# Minibinder interface with a PTS EIIB type-4 domain

The target is a bacterial PTS EIIB type-4 domain-containing protein.

Target sequence: MNIVLFRIDDRCIHGQIIQGWKGLEYQHIVVINDEIAKDKMSKQLQLISVPDGITVYFYNTKEIPDMIRDQAQNTRRTIILVRNVEDALLVVQNGVKVDRLNLGVMSCNSSRTHVVNNAVYVSPEELELLKQIAGMGIRVEAQGVERDTAVKLF

Starting binder sequence: HRRIDGPLVRSESDRRLFEEAVTRAFAKNGGYLTDKEIEKIVAYLARETGRRDAAGWERLVRELVEELQ

Backbone model:
């Protein structure tokens, strides 16, 4: 599996990802989310932002072992998207090998009281999970688009 | 009740499909939809309803997008 970006984004696929990371020359997107994977409309709405020539795969979190098997021989430059820190941890715990976790969009809400940047807010609980991911040798960085300077959390 | 009923939106289920698809797409994309994204929403609506008047669907989609703005 050729992972060029492993990212948390509340919205998963949207125009900012498509445009802001095109320099990675990614060809595949893997979306891992329980609600999106089970709902035809949700999947279709993810696909509306995807240009021709990019392939999207949808999995729920219980299917992460299946995704690893399906994608084992995939040499295409691939983005993995999850919507939250809990699911990012599940991906890594299932044995997906990555050097970095990108915090792309984690919108402000009542629980997310810690500001990382203008697009990334984290709760105390999320911060503890991010520390656990970092403890696994993964660099946790906030960066909205490729041209932004990455902000290391730890 | 919106004034979107007509030859393309003929039932409550048509109305829910149309409104939900457009409003969720609009919110997911941060309050803006490109022409290409609108084209894909139109294709989805035409496919799900079996009513393939793409120009008619596009007018309805653009009208609702304008109201959401």
């Amino acid at each position: 599996m050729n992972i060029v970006l492993f990212r948390i984004d509340d919205r998963c696929i949207h125009g900012q990802i498509i445009q802001g990371w095109k320099g990675l020359e990614y060809q595949h997107i893997v979306v891992i989310n329980d609600e999106i994977a089970k709902d035809k409309m949700s999947k279709q709405l993810q696909l509306i932002s995807v240009p021709d020539g990019i392939t999207v795969y949808f999995y729920n979190t219980k299917e992460i072992p299946d995704m690893i098997r399906d994608q084992a021989q995939n040499t295409r430059r691939t983005i993995i998207l999850v919507r939250n820190v809990e699911d990012a941890l599940l991906v890594v715990q299932n044995g997906v090998k990555v050097d970095r976790l990108n915090l792309g969009v984690m919108s402000c809400n009542s629980s997310r009281t810690h500001v990382v940047n203008n697009a990334v807010y984290v709760s105390p609980e999320e911060l503890e999970l991010l520390k656990q991911i970092a403890g696994m040798g993964i660099r946790v960085e906030a960066q909205g688009v490729e041209r932004d300077t990455a902000v290391k959390l730890f | 009740h919106r004034r979107i009923d007509g030859p393309l939106v003929r039932s409550e289920s048509d109305r829910r499909l149309f409104e939900e698809a457009v409003t969720r797409a609009f919110a997911k994309n941060g309050g803006y939809l490109t022409d290409k994204e609108i084209e894909k929403i139109v294709a989805y609506l035409a496919r799900e309803t079996g009513r393939r008047d793409a120009a008619g669907w596009e007018r309805l989609v653009r009208e609702l997008v304008e109201e959401l703005q």

None of these binders has been made or assayed, and all structures and effects on binding are predictions.

## The binder helices against target M41, I48 and S49

For binder substitution A21D, the computed result is much weaker binding than that of the starting design. A21, in helix 1, rests against target M41, whereas the mutant has no reliably modelled position on the target. The likely cause is the cost of stripping water from a charged carboxylate to place it beside a nonpolar methionine.

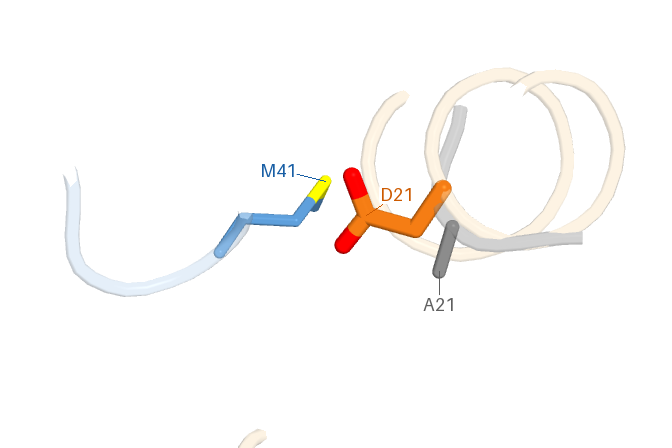
Binder A21D beside target M41, overlaid on the earlier pose, with the old side chain gray, the new one orange and the target residue blue. Dashes in these pictures mark polar contacts in a single prediction; a bond that most other predictions lack is treated as absent in the text.

The Y44F mutant is predicted to bind less tightly than the starting design. Binder Y44, in helix 2, lies against target M41 and Q44. Phenylalanine keeps both contacts and adds target K40, but helix 1 gives up ground: binder R24 leaves target M41, and binder K28 and N29 lose their respective hydrogen bonds to the target L45 backbone and to S49. The tyrosine hydroxyl has no evident bonding partner on the target, so it may help indirectly, by influencing how the helices sit.

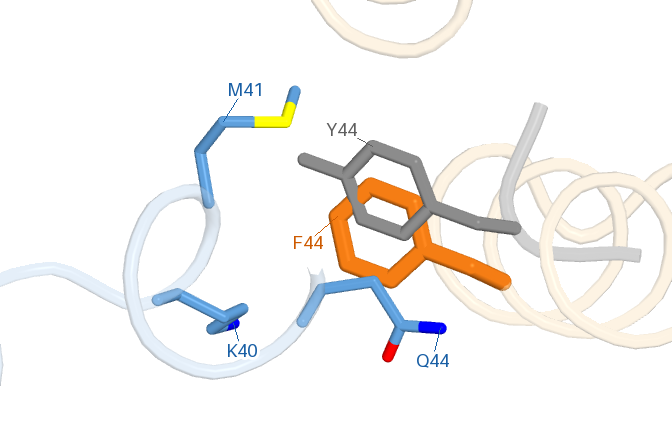
Binder Y44F with target K40, M41 and Q44.

The predicted affinity of E37L falls far behind that of the starting design. Binder E37, in helix 2, touches target I48 and S49 and forms a hydrogen bond with S49. With leucine, no dependable complex emerges. Leucine could in principle cover the isoleucine, but it has no polar group to offer the serine.

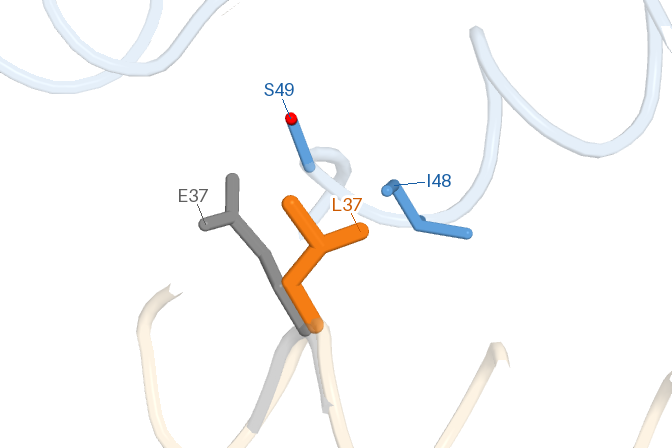
Binder E37L overlaid on the earlier pose, with target I48 and S49.

Consider E37F, which is expected to weaken binding greatly. The binder again lacks a well-defined placement. Phenylalanine offers more nonpolar surface than leucine, yet this apparently cannot make up for the hydrogen bond to target S49, and the rigid ring may also crowd the site.

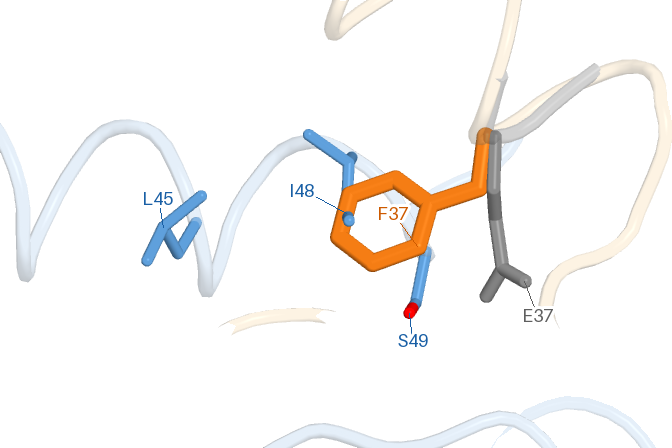
Binder E37F overlaid on the earlier pose, with target L45, I48 and S49.

Binder K40M is computed to bind far more weakly than the starting design. This helix 2 lysine lays its carbon chain on target I48 and donates a hydrogen bond to the backbone of target V50. Methionine has a similar shape but no amino group. The mutant's binding mode is uncertain, which suggests that the polar tip helps anchor the helix.

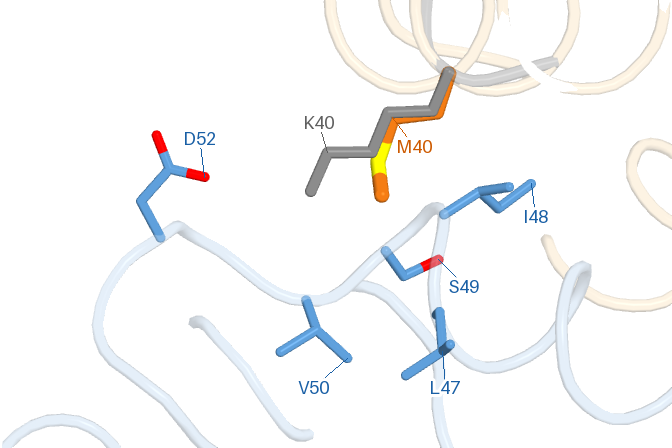
Binder K40M overlaid on the earlier pose, with target L47, I48, S49, V50 and D52.

The modelled complex with E37K is much less tight than the starting one. Its geometry is too uncertain to show what replaces the glutamate's contacts with target I48 and S49. Lysine is polar, but it reverses the charge and donates hydrogen bonds where glutamate accepts them, so polarity alone seems insufficient here.

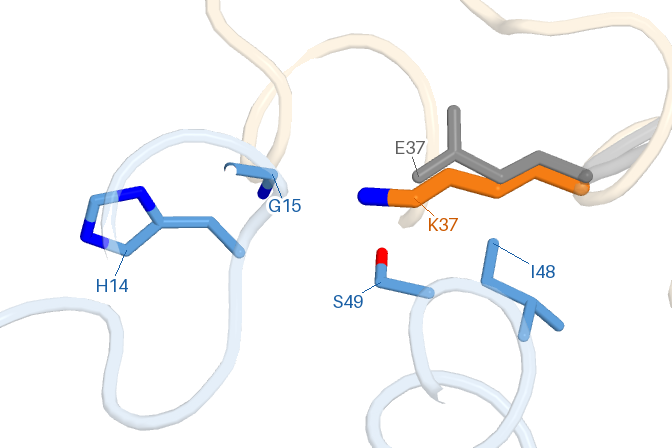
Binder E37K overlaid on the earlier pose, with target H14, G15, I48 and S49.

In predicted affinity, R47K comes out even with the starting design and is not carried forward. Binder R47, in helix 2, forms a hydrogen bond with target Q44, while lysine makes no lasting contact. That bond appears dispensable, perhaps because water can take its place.

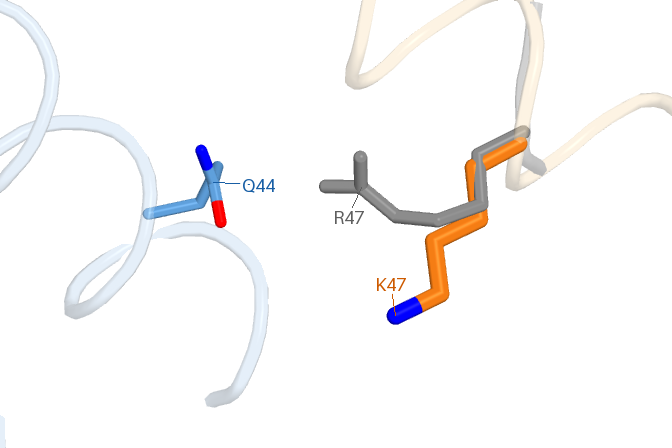
Binder R47K with target Q44.

Take E37I, which is predicted to worsen binding sharply. No trustworthy bound arrangement is found. Isoleucine cannot form a hydrogen bond with target S49, and its branching near the backbone may fit the helix less well. Leucine, phenylalanine, lysine and isoleucine all lack a side-chain hydrogen-bond acceptor, which is the simplest reading of their shared result.

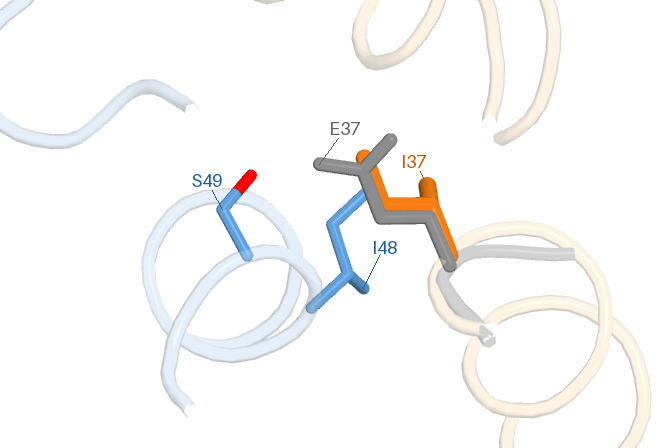
Binder E37I overlaid on the earlier pose, with target I48 and S49.

## Packing along the target helix from M41 to I48

The calculation for L33F gives much weaker binding than for the starting design. Binder L33 sits in a loop and only grazes target I48, yet the mutant cannot be placed with confidence. So slight a contact does not explain so large an effect. The ring may instead disturb the binder's own fold between its helices.

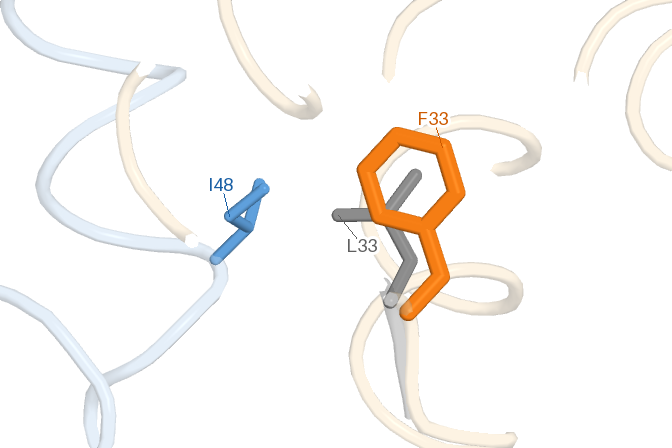
Binder L33F overlaid on the earlier pose, with target I48.

The R24W mutant is predicted to hold the target far less tightly than the starting design does. Binder R24, in helix 1, forms a salt bridge with target D39 and a hydrogen bond with S42, while lying along M41 and L45. The tryptophan mutant has no clear bound position. A bulky, neutral ring probably cannot reproduce arginine's combination of a flexible stem and a charged tip.

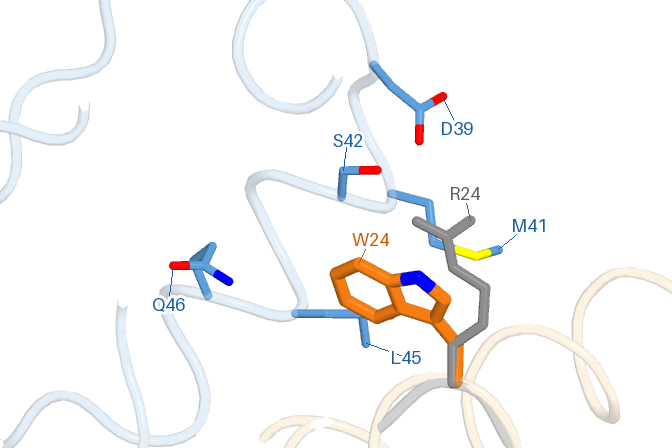
Binder R24W overlaid on the earlier pose, with target D39, M41, S42, L45 and Q46.

Set against the starting design, I41F trails by a wide margin in computed affinity. Binder I41, in helix 2, meets target I48 in a simple nonpolar contact, and phenylalanine leaves the complex poorly defined. Both side chains are hydrophobic, so size or shape is the likelier problem.

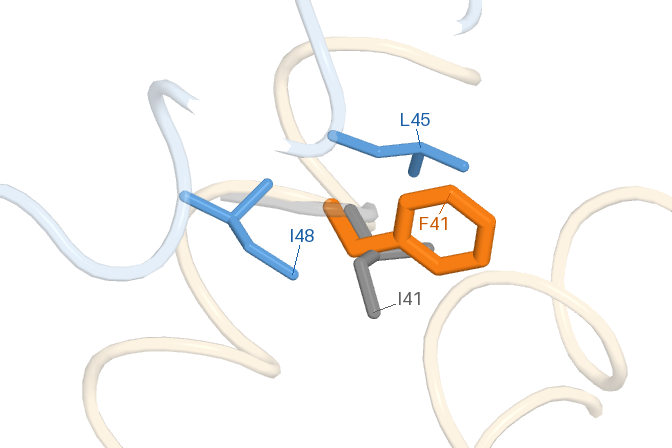
Binder I41F overlaid on the earlier pose, with target L45 and I48.

Consider A21M, which is predicted to improve binding and becomes the best design so far. Alanine reaches only target M41, while methionine also touches Q44 and L45. A long, flexible, nonpolar side chain plausibly covers more of this helix face, a reading that also fits the result with aspartate. The gain comes despite losses elsewhere: binder K28 drops its hydrogen bond to the target L45 backbone, binder N29 drops its bond to target S49, and binder E37 no longer presses against that serine.

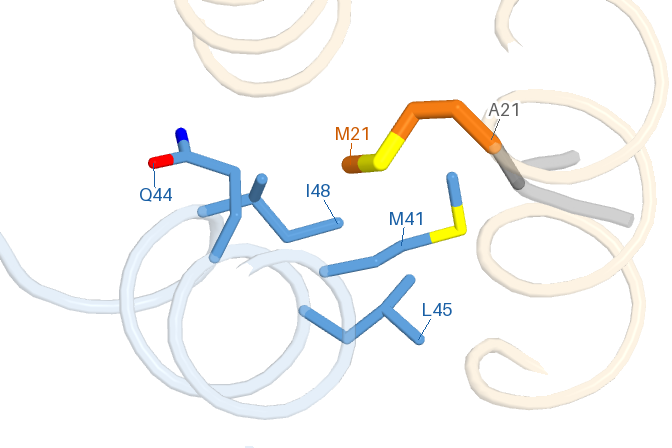
Binder A21M with target M41, Q44, L45 and I48.

When E20Q is added to the A21M design, computed binding is essentially unaltered, so E20 stays. At this helix 1 position, glutamate and glutamine both lean on target M41. The contact probably depends on the carbon chain they share, with little contribution from the charge.

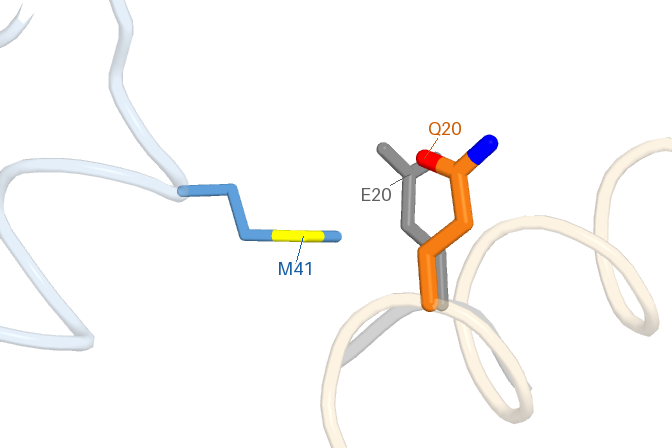
Binder E20Q with target M41.

## The target's H14 loop, the binder's loops and the edge at target K40

With N29E added, the modelled complex is tighter than with A21M alone, and A21M/N29E is carried forward as the best design so far. In the A21M design, binder N29 in helix 1 only brushes target I48 and S49. Glutamate lies against target H14 and forms hydrogen bonds with the G15 backbone and with S49. Its extra length and two acceptor oxygens seem to let it bridge the target's loop and helix.

Next to it, binder K28 regains its bond to the target L45 backbone and adds one to S49, which may contribute. Binder E48 loses some close contact with target K40 but keeps their salt bridge.

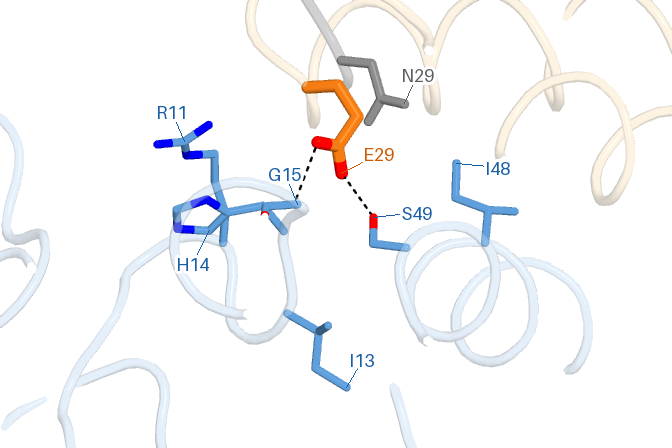
Binder N29E with target R11, I13, H14, G15, I48 and S49.

The predicted affinity of H1L is level with that of A21M/N29E, and the substitution is not kept. The binder's first residue belongs to a loop, and neither histidine nor leucine makes a persistent contact with the target. Added hydrophobicity here presumably has no target surface to cover.

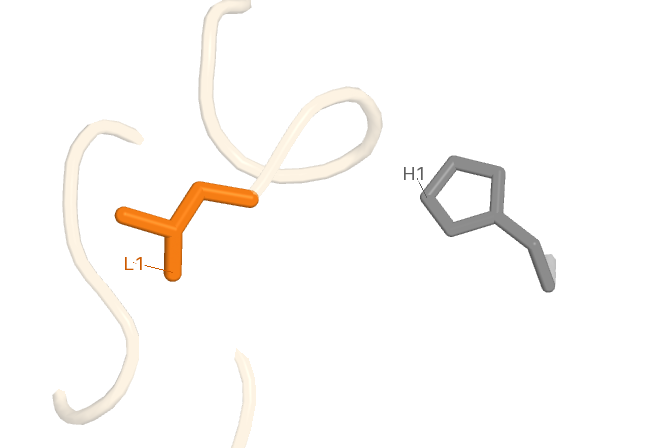
Binder H1L, with the old binder overlaid on the new pose and no target residue near enough to draw.

Take R10S, which is expected to leave binding much as it is in the best design so far and is not adopted. Neither side chain at this binder loop position engages the target. Binder L17 and R24 pick up contacts with target M41, but with no apparent benefit, so extra contacts in a model need not mean a better design.

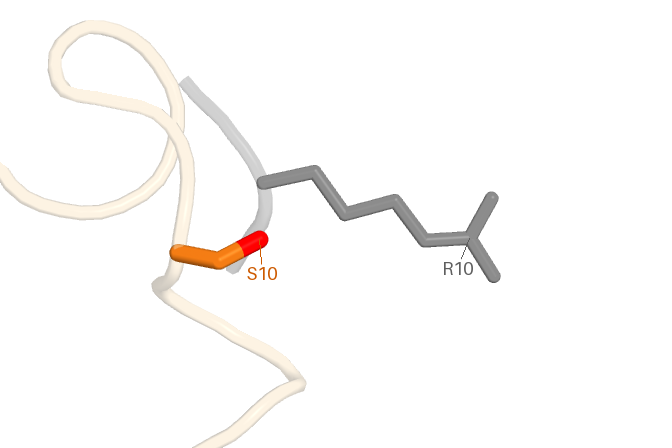
Binder R10S, with no target residue near enough to draw.

For E48D, the computed result is far weaker binding than that of the best design so far. Binder E48, in helix 2, forms a salt bridge with target K40, and the mutant has no convincing bound position. Aspartate keeps the negative charge but is shorter by a methylene group, which suggests that reach matters. Its lower preference for helices may add to the cost.

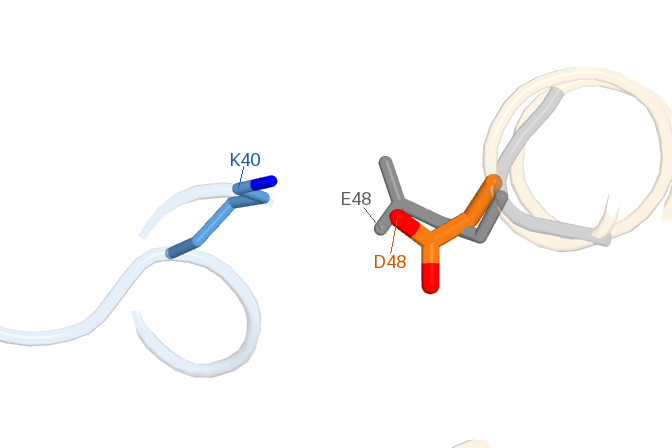
Binder E48D overlaid on the earlier pose, with target K40.

The L8D mutant is predicted to bind about as tightly as the best design so far, and L8 is retained. This binder loop position has no lasting contact with the target as either leucine or aspartate, so the new charge can probably stay in water. Binder L17 comes to touch target M41 and binder K28 settles against target R11, without evident effect.

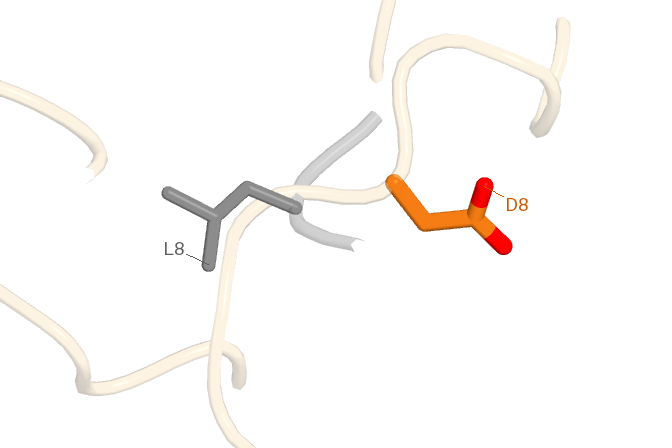
Binder L8D, with the old binder overlaid on the new pose and no target residue near enough to draw.

In computed affinity, E29S comes out behind the best design so far, so E29 stays. Serine retains none of the glutamate's contacts with target H14, G15 and S49. Binder K28 also loses its hydrogen bonds to target R11, L45 and S49. New contacts from binder R24 to target M41 and from binder Y44 to target K40 do not appear to compensate. Like asparagine, serine is neutral and seems too short to span this site.

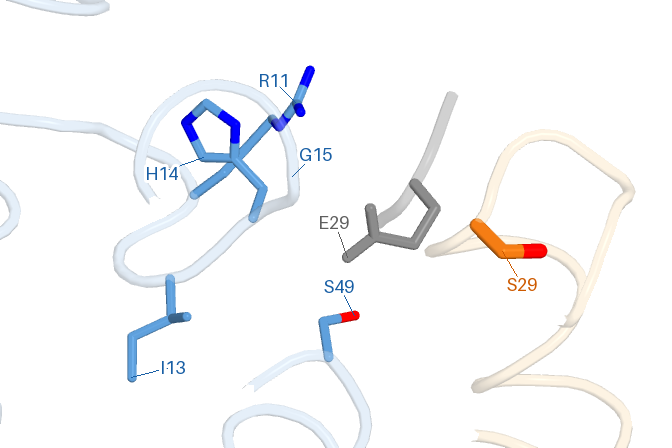
Binder E29S with target R11, I13, H14, G15 and S49.

## The whole interface

The best design overall is A21M/N29E, which is predicted to bind far better than the starting design and has a confidently modelled interface.

Final binder sequence: HRRIDGPLVRSESDRRLFEEMVTRAFAKEGGYLTDKEIEKIVAYLARETGRRDAAGWERLVRELVEELQ

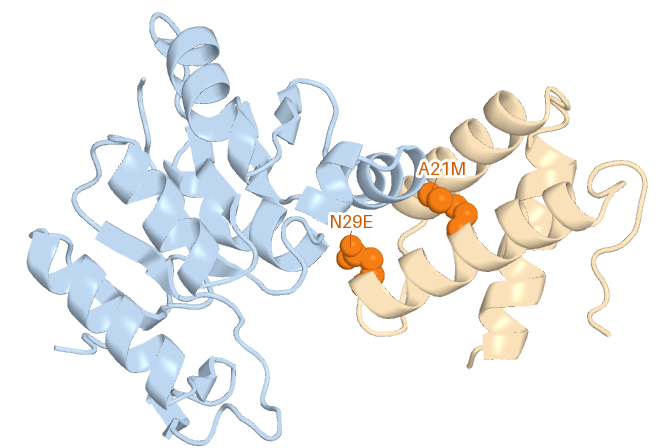
The final complex, with the target pale blue, the binder pale orange and the side chains of binder M21 and E29 as orange spheres.

The predictions favor a binder that covers the nonpolar face of the target helix and surrounds it with polar groups of the right reach. On that face, they favor a long, flexible, nonpolar side chain at binder position 21, against target M41, Q44 and L45. They also prefer isoleucine at binder position 41, against target I48, and tyrosine over phenylalanine at 44, against target M41 and Q44.

Around this patch, they favor glutamate at binder positions 29, 37 and 48: E29 links the target's H14 and G15 to S49, E37 bonds to S49, and E48 pairs with target K40. Long basic side chains suit binder position 24, beside target S42 and L45, and position 40, beside target I48 and the V50 backbone. Binder K28 also ties the target's loop to its helix in the model, though no mutant tests it.

The changes to avoid, by these predictions, are aspartate at binder position 21, larger aromatic side chains at 24, 33 or 41, nonpolar or positive ones at 37, loss of the amino group at 40, and shorter ones at 29 or 48. The substitutions tried at binder positions 1, 8, 10, 20 and 47 make little predicted difference.